User: The target is an ACB domain-containing protein from lamiid plants, possibly just one domain of it, and the binder is a nanobody.

Target: MGLKEKFEEHHLKDKLLPGTIDHKDMLILYGLYKQAKIGNVNTDPSTFSNGIDIAMWDAWKAVEGKPTDEAMTEYIAKVKALVHETSTSSLTICHCCSIC

Starting nanobody: QVQLVESGGGLVQAGGSLRLSCAASGRTLSFLFVGWFRQAQGKEREFVATIRWLGGIEYYTNSVKGRFTISRDDATNTVYLQMNSLKPEDTAIYYCAAWDFFDYPGDFKAEDVDYWGQGTQVTVSS

Predicted starting complex, target first:
């Protein structure tokens, strides 16, 4: 399976992540996704009036200049880490509820 | 995975009103647009209105501005489309739709939708 196909597969997987994922992690995914799909940030943030739109733009700007293949690789790695962390956190939460 | 269930469609005379509902479930909506597309007989699905869940920002296609109002209830994860001053041209199957806002290029296209409802018929008679 090629890099582009793996990238697309992992974007589908991010849609299955539970709602407990930190907004910062989703912004990292957003920035890498835009860099991989579009390339360098190409919009003017001065027209944005919403703090979330600004944060999304900042996340994309933060990866400006990153090569497409590198952005795809990092996106895949981030999704894998979040999927693993979510599964482990569910098990850990059960153990952390004990008073030991 | 998101499940979307629409209700509220029906037959109404021109100038009348209808309110559509869409109950969303399955995951948090925080990073999603949740809204409405419609498909008239023999046409492609077209964007009507949406809310970006995080921030509550509303978007409308030009032909419905001032007539349709989209709203939400955070407690029930439900989106509403209040349709006033209905015209025969509004006759269509209305689909609840949800998609992430990663690919917001300044317009809303049916090909970018990740989750569809089954649709509800709205018929506006003259």
């Amino acid at each position: 399976m090629g890099l582009k196909e793996k990238f697309e597969e992992h974007h589908l997987k991010d849609k299955l992540l539970p709602g407990t994922i930190d907004h910062k992690d989703m912004l990292i995914l957003y920035g890498l996704y835009k860099q991989a799909k579009i390339g360098n940030v190409n919009t003017d943030p001065s027209t944005f009036s919403n703090g979330i739109d600004i944060a999304m733009w900042d996340a994309w700007k933060a990866v400006e200049g990153k090569p497409t293949d590198e952005a795809m690789t990092e996106y895949i790695a981030k999704v894998k880490a979040l999927v693993h962390e979510t599964s482990t956190s569910s098990l850990t939460i059960c153990h952390c509820c004990s008073i030991c | 995975q998101v499940q979307l269930v629409e209700s509220g469609g029906g037959l109404v005379q021109a100038g009348g009103s209808l309110r559509l509902s869409c109950a969303a479930s399955g995951r948090t909506l925080s990073f999603l647009f949740v809204g409405w597309f419609r498909q008239a007989q023999g046409k492609e699905r077209e964007f009507v209105a949406t809310i970006r869940w995080l921030g509550g920002i509303e978007y409308y296609t030009n032909s419905v501005k001032g007539r349709f109002t989209i709203s939400r209830d955070d407690a029930t994860n439900t989106v509403y489309l209040q349709m006033n001053s209905l015209k025969p041209e509004d006759t269509a199957i209305y689909y609840c739709a949800a998609w992430d806002f990663f690919d917001y290029p300044g317009d809303f296209k049916a090909e970018d939708v990740d989750y569809w409802g089954q649709g509800t018929q709205v018929t506006v008679s003259s």

What is the site like?

Expert: It is mostly helical. Target M26, L29, Y30, Y33, I52 and M56 offer nonpolar surface, alongside charged D14, K15 and D53. Numbering is sequential along each chain, not by an antibody scheme. All structures and binding changes here are computed, with none confirmed by measurement.

User: Taking the start as the baseline, would the nanobody bind better or worse after R27A and T28D?

Expert: Worse, by prediction. In CDR1, R27 hydrogen-bonds to the backbone of target K15, and T28 rests against target G19. Alanine cannot make that side-chain bond, and aspartate adds charge, but the candidate has no reliable pose to show which matters.

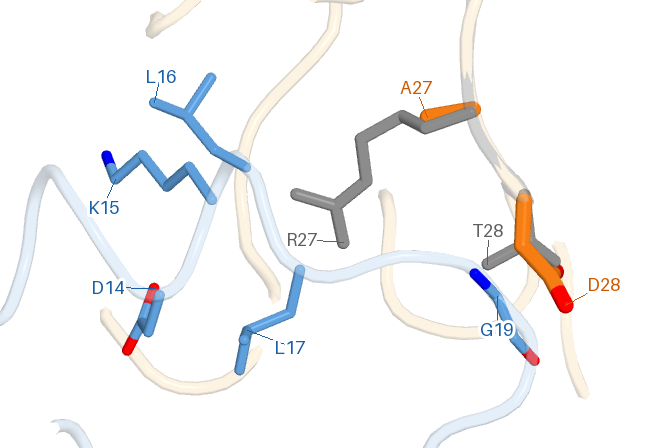
R27A and T28D overlaid on the earlier pose near target K15 and G19, with old side chains gray, new ones orange and target residues blue. Throughout, dashed lines are the polar contacts of just the one model drawn; the text follows the consensus of the predictions, so the two can differ.

User: Are R52K and F102Y bad news for binding?

Expert: Yes, the prediction is weaker binding. CDR2's R52 forms a salt bridge with target D53, while CDR3's F102 nestles among target H11, L29, Y30 and Y33. An added hydroxyl might fit poorly there, but the pose is uncertain and neither substitution is isolated.

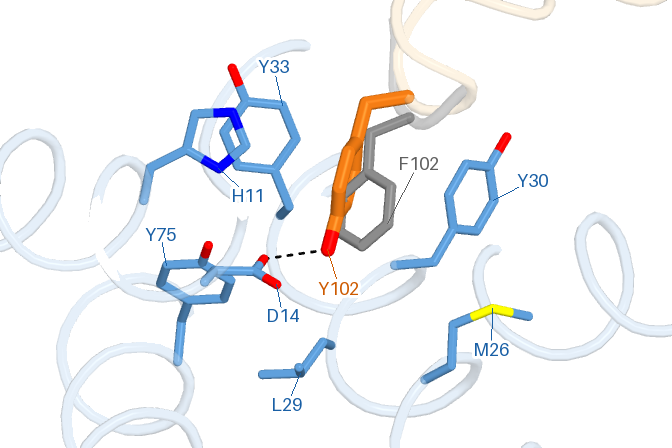
F102Y among target H11, L29, Y30 and Y33.

User: What would you expect from L54A with Y104V?

Expert: Expect roughly unchanged binding, so the baseline stays. Alanine in CDR2 still touches target I52, as leucine does. CDR3's Y104 only grazes target K34, and valine makes no lasting contact. Neither large side chain seems essential in this pose.

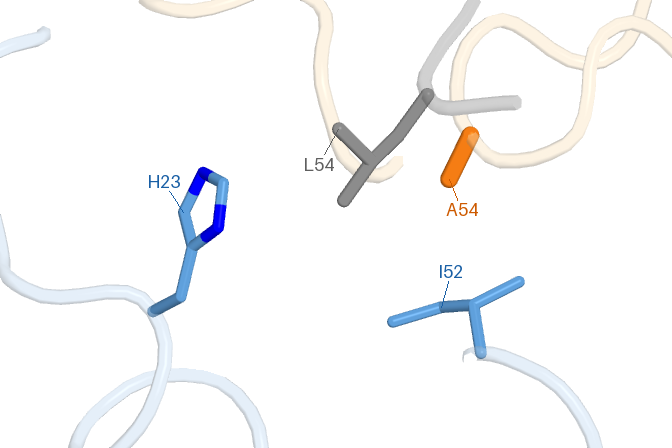
L54A near target H23 and I52.

User: Would F31R with G55F count as affinity maturation?

Expert: Yes, predicted affinity rises, and this candidate becomes the baseline. Position 31 in CDR1 trades packing on target M26 for a salt bridge and backbone hydrogen bond with target D14. In CDR2, glycine hardly reaches target I52, whereas phenylalanine covers it along with H23 and M26. The pose shifts, bringing binder I57 onto target I52 and binder Y59 into a hydrogen bond with target D53. Either substitution, or both, could be responsible.

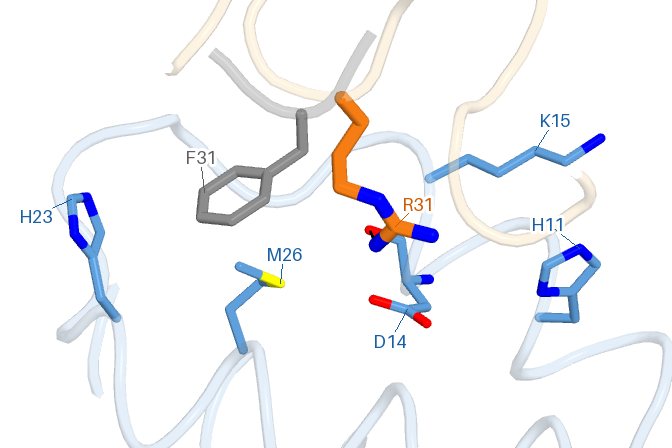
F31R with target D14, K15 and M26.

User: What's the likely effect of I57Y and D114K?

Expert: Likely a loss in binding. In CDR2, I57 lies against target N50 and I52, but tyrosine keeps only I52. CDR3's D114 brushes target K15, which may repel a lysine. Binder Y59 and D103 also lose their hydrogen bonds, to target D53 and Y33 respectively.

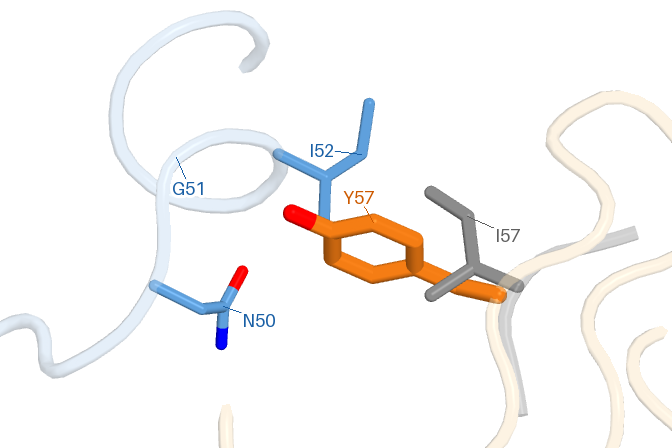
I57Y near target N50 and I52, with the old binder laid onto the new pose.

User: Better or worse after F102L alone?

Expert: Neither, predicted binding is similar, and the baseline stands. Leucine keeps target Y30 and Y33 and exchanges M26 and L29 for D14. Binder Y104 gains a backbone hydrogen bond to target Y30, while binder D103 loses its bond to Y33. The ring appears dispensable here.

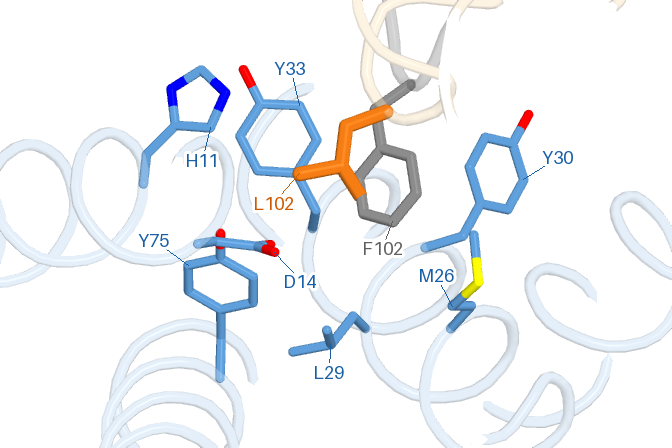
F102L among target D14, L29, Y30 and Y33.

User: Is P105D bad news?

Expert: No, it is predicted to be good news, and it joins the baseline. This CDR3 proline has no steady contact, and aspartate merely skims target T43. The contacts don't explain the gain, though removing proline might let the loop settle differently.

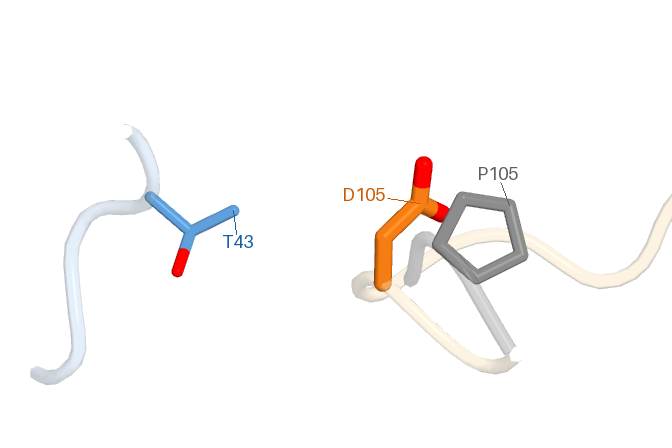
P105D near target T43.

User: What would you expect if L54S and F102L were applied together?

Expert: Expect stronger binding, probably, making this the baseline. L54 only brushes target G19, H23 and M26, and serine drops those contacts. L102 again keeps target Y30 and Y33 and adds D14, while binder D103 gains a salt bridge to target K15. Since F102L alone is neutral earlier, the gain may come from serine, the pairing or the D105 background.

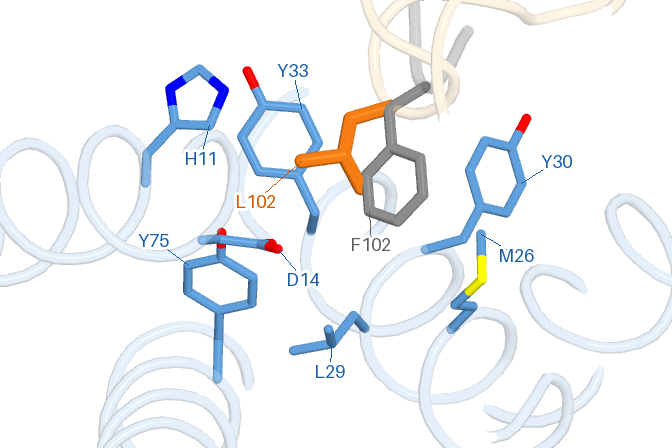
F102L beside target D14, M26, Y30 and Y33.

User: Would R27I with F55S mature affinity?

Expert: No, predicted affinity erodes. Isoleucine loses R27's hydrogen bond to the target K15 backbone. Serine scarcely reaches target I52, where F55 covers both I52 and H23. Either loss could account for it.

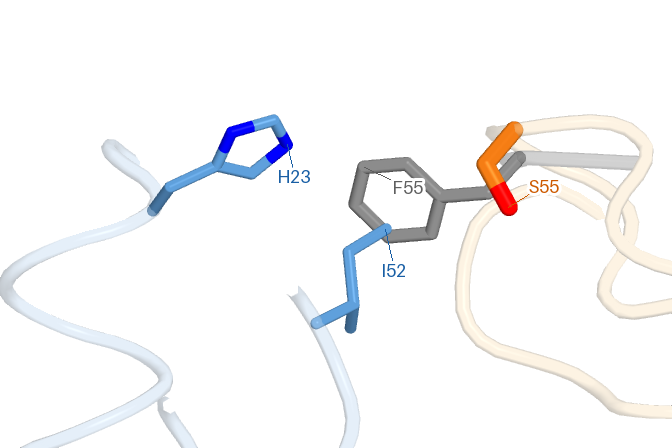
F55S near target H23 and I52.

User: What's the likely effect of D114Y?

Expert: Likely a large loss. D114 now forms a salt bridge with target K15. Tyrosine still touches that lysine and hydrogen-bonds to it, but carries no charge. Binder D100 and D103 lose their K15 contacts too, suggesting that the lysine is best held by a cluster of acids.

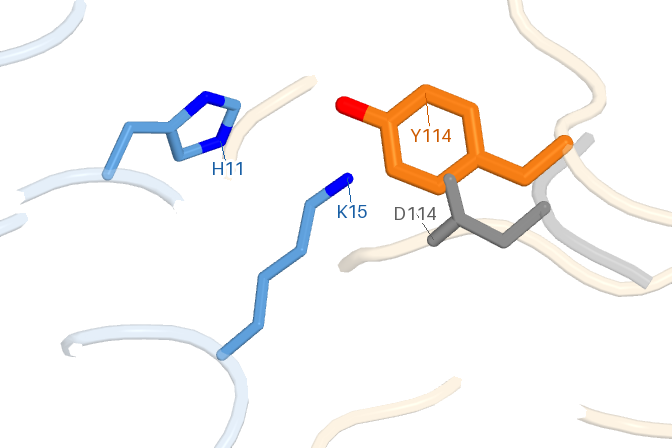
D114Y beside target H11 and K15.

User: Would it bind better or worse after Y59G and L102I?

Expert: Much worse, according to the prediction. Glycine removes the packing and hydrogen bond between CDR2's Y59 and target D53. Isoleucine, branched nearer the backbone than leucine, keeps target Y30 and Y33 but swaps D14 for H11, K15 and L29. The pose shifts, taking binder R27 off target K15 and binder F55 off target I52. The blame can't be divided.

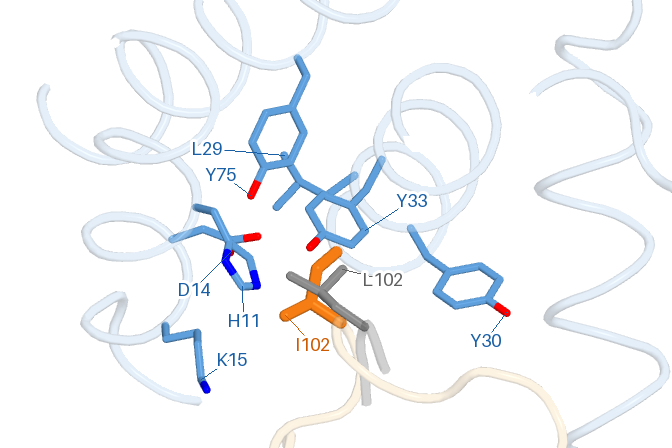
L102I among target H11, K15, Y30 and Y33.

User: Do R52F and F55Y spell bad news?

Expert: No, predicted binding improves, and both enter the baseline. Binder position 52 gives up its salt bridge to target D53, but phenylalanine extends its packing from target I52 to M26 and M56. Y55 keeps target H23 and I52, adds M26 and hydrogen-bonds to H23. Binder T28, S30 and R31 also settle onto target G19, T20 and I21 respectively. Burying nonpolar surface plausibly outweighs the lost charge pair.

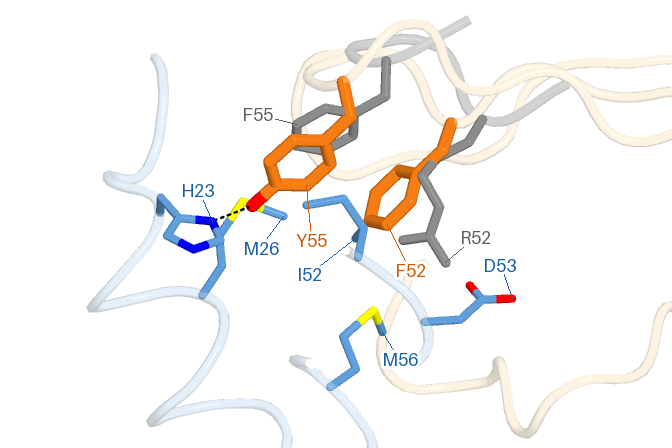
R52F and F55Y with target H23, M26, I52, D53 and M56.

User: What would you expect from I57L?

Expert: Expect much weaker binding. Leucine touches target N50 and I52 just as isoleucine does, though binder F52 loses target M56. Isoleucine's shape may help seat CDR2, but the contacts hardly explain so large a drop.

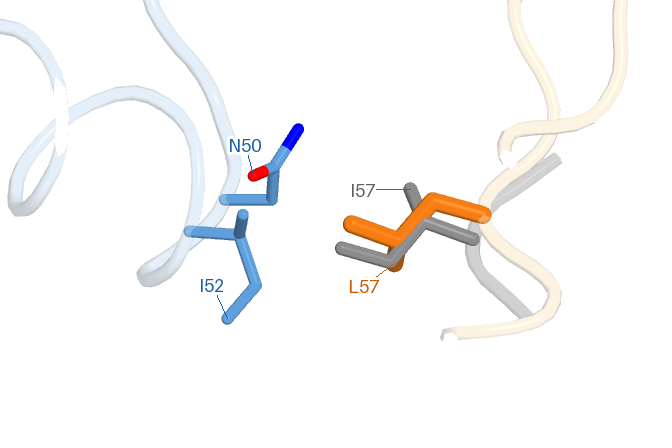
I57L against target N50 and I52.

User: Would R31Q be an affinity-maturing change?

Expert: No, predicted affinity falls sharply. R31 forms a salt bridge with target D14, bonds to its backbone and leans on target I21. Glutamine is shorter and neutral, and the candidate has no dependable pose. Arginine's charge and reach probably anchor CDR1.

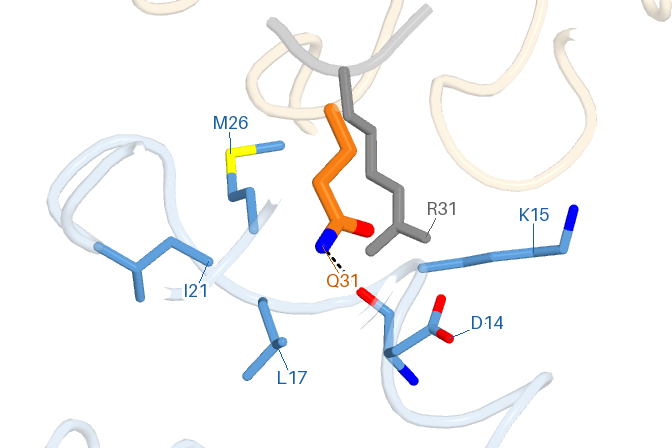
R31Q near target D14 and I21.

User: What's the likely effect of F52L?

Expert: Likely a steep loss. F52 spans target M26, I52 and M56, while leucine reaches only I52. CDR1's packing on target G19, T20 and I21 also disappears. Being nonpolar is apparently not enough without the ring's breadth.

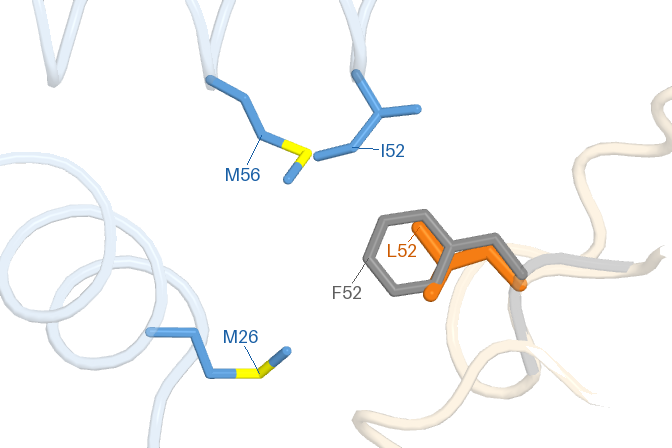
F52L with target M26, I52 and M56.

User: Better or worse after Y55F and L102F?

Expert: Far worse, the prediction says. Without its hydroxyl, binder position 55 loses the hydrogen bond to target H23, and its M26 contact goes too. F102 keeps leucine's contacts and adds target H11 and D14, yet CDR1 slips off target T20 and I21. Both phenylalanines are tolerated in earlier baselines, so the cost probably depends on their new neighbours.

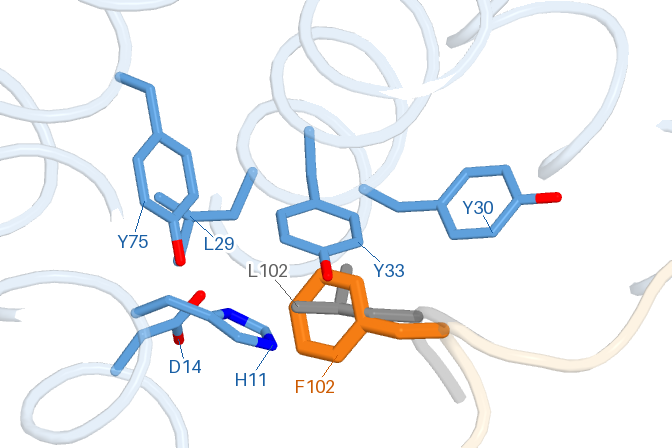
L102F among target H11, D14, Y30 and Y33.

User: Are R27Y and Y55H bad news?

Expert: Yes, predicted binding weakens. Y27 only grazes target L16, losing arginine's bond to the K15 backbone. The smaller H55 keeps target I52 but neither H23 nor M26. Binder F52 also loses target M56, so several losses may contribute.

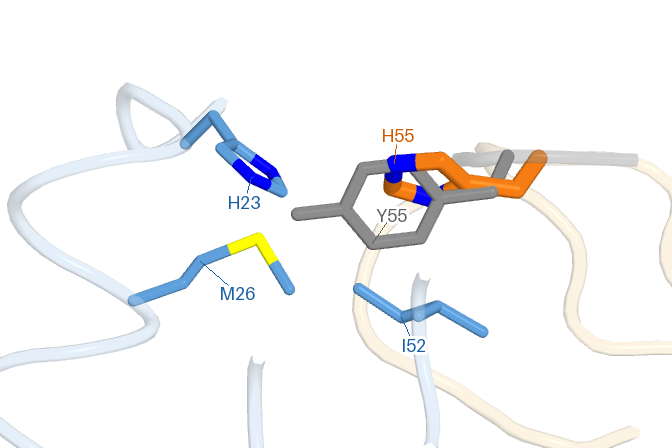
Y55H near target H23, M26 and I52.

User: Which design comes out best overall?

Expert: The candidate that adds R52F and F55Y, which is predicted to bind far better than the start, with a confidently modelled interface. Altogether it carries F31R, R52F, L54S, G55Y, F102L and P105D.

Final nanobody: QVQLVESGGGLVQAGGSLRLSCAASGRTLSRLFVGWFRQAQGKEREFVATIFWSYGIEYYTNSVKGRFTISRDDATNTVYLQMNSLKPEDTAIYYCAAWDFLDYDGDFKAEDVDYWGQGTQVTVSS

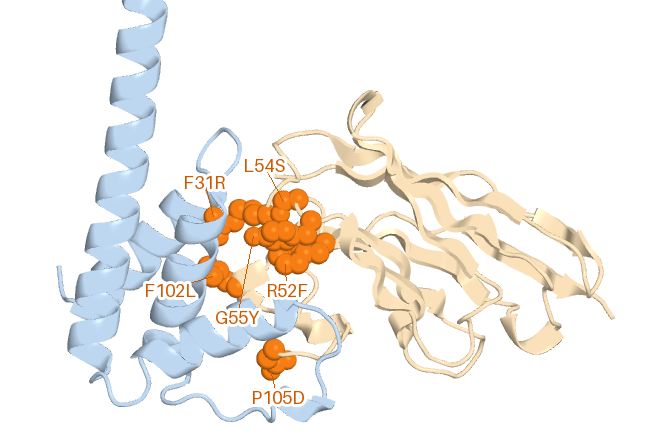
The final complex, with the target pale blue, the binder pale orange and side chains that differ from the start as orange spheres.

User: So what does this target want from a binder?

Expert: The predictions favor complementary charges beside closely fitted nonpolar packing. Target D14 suits arginine at binder position 31, and target K15 suits aspartate at 114. The patch of target M26, I52 and M56 favors phenylalanine at binder 52, supported by isoleucine at 57. Binder F101 and L102 cover the area around target Y30, and S54 and D105 are worth keeping although they make little contact.

With less certainty, since the evidence comes from paired substitutions, the predictions also favor binder R27 for the target K15 backbone, Y55 for target H23 and Y59 for target D53.

They argue against neutralizing binder R31 or D114, shrinking F52, or assuming that a swap as mild as I57L is safe.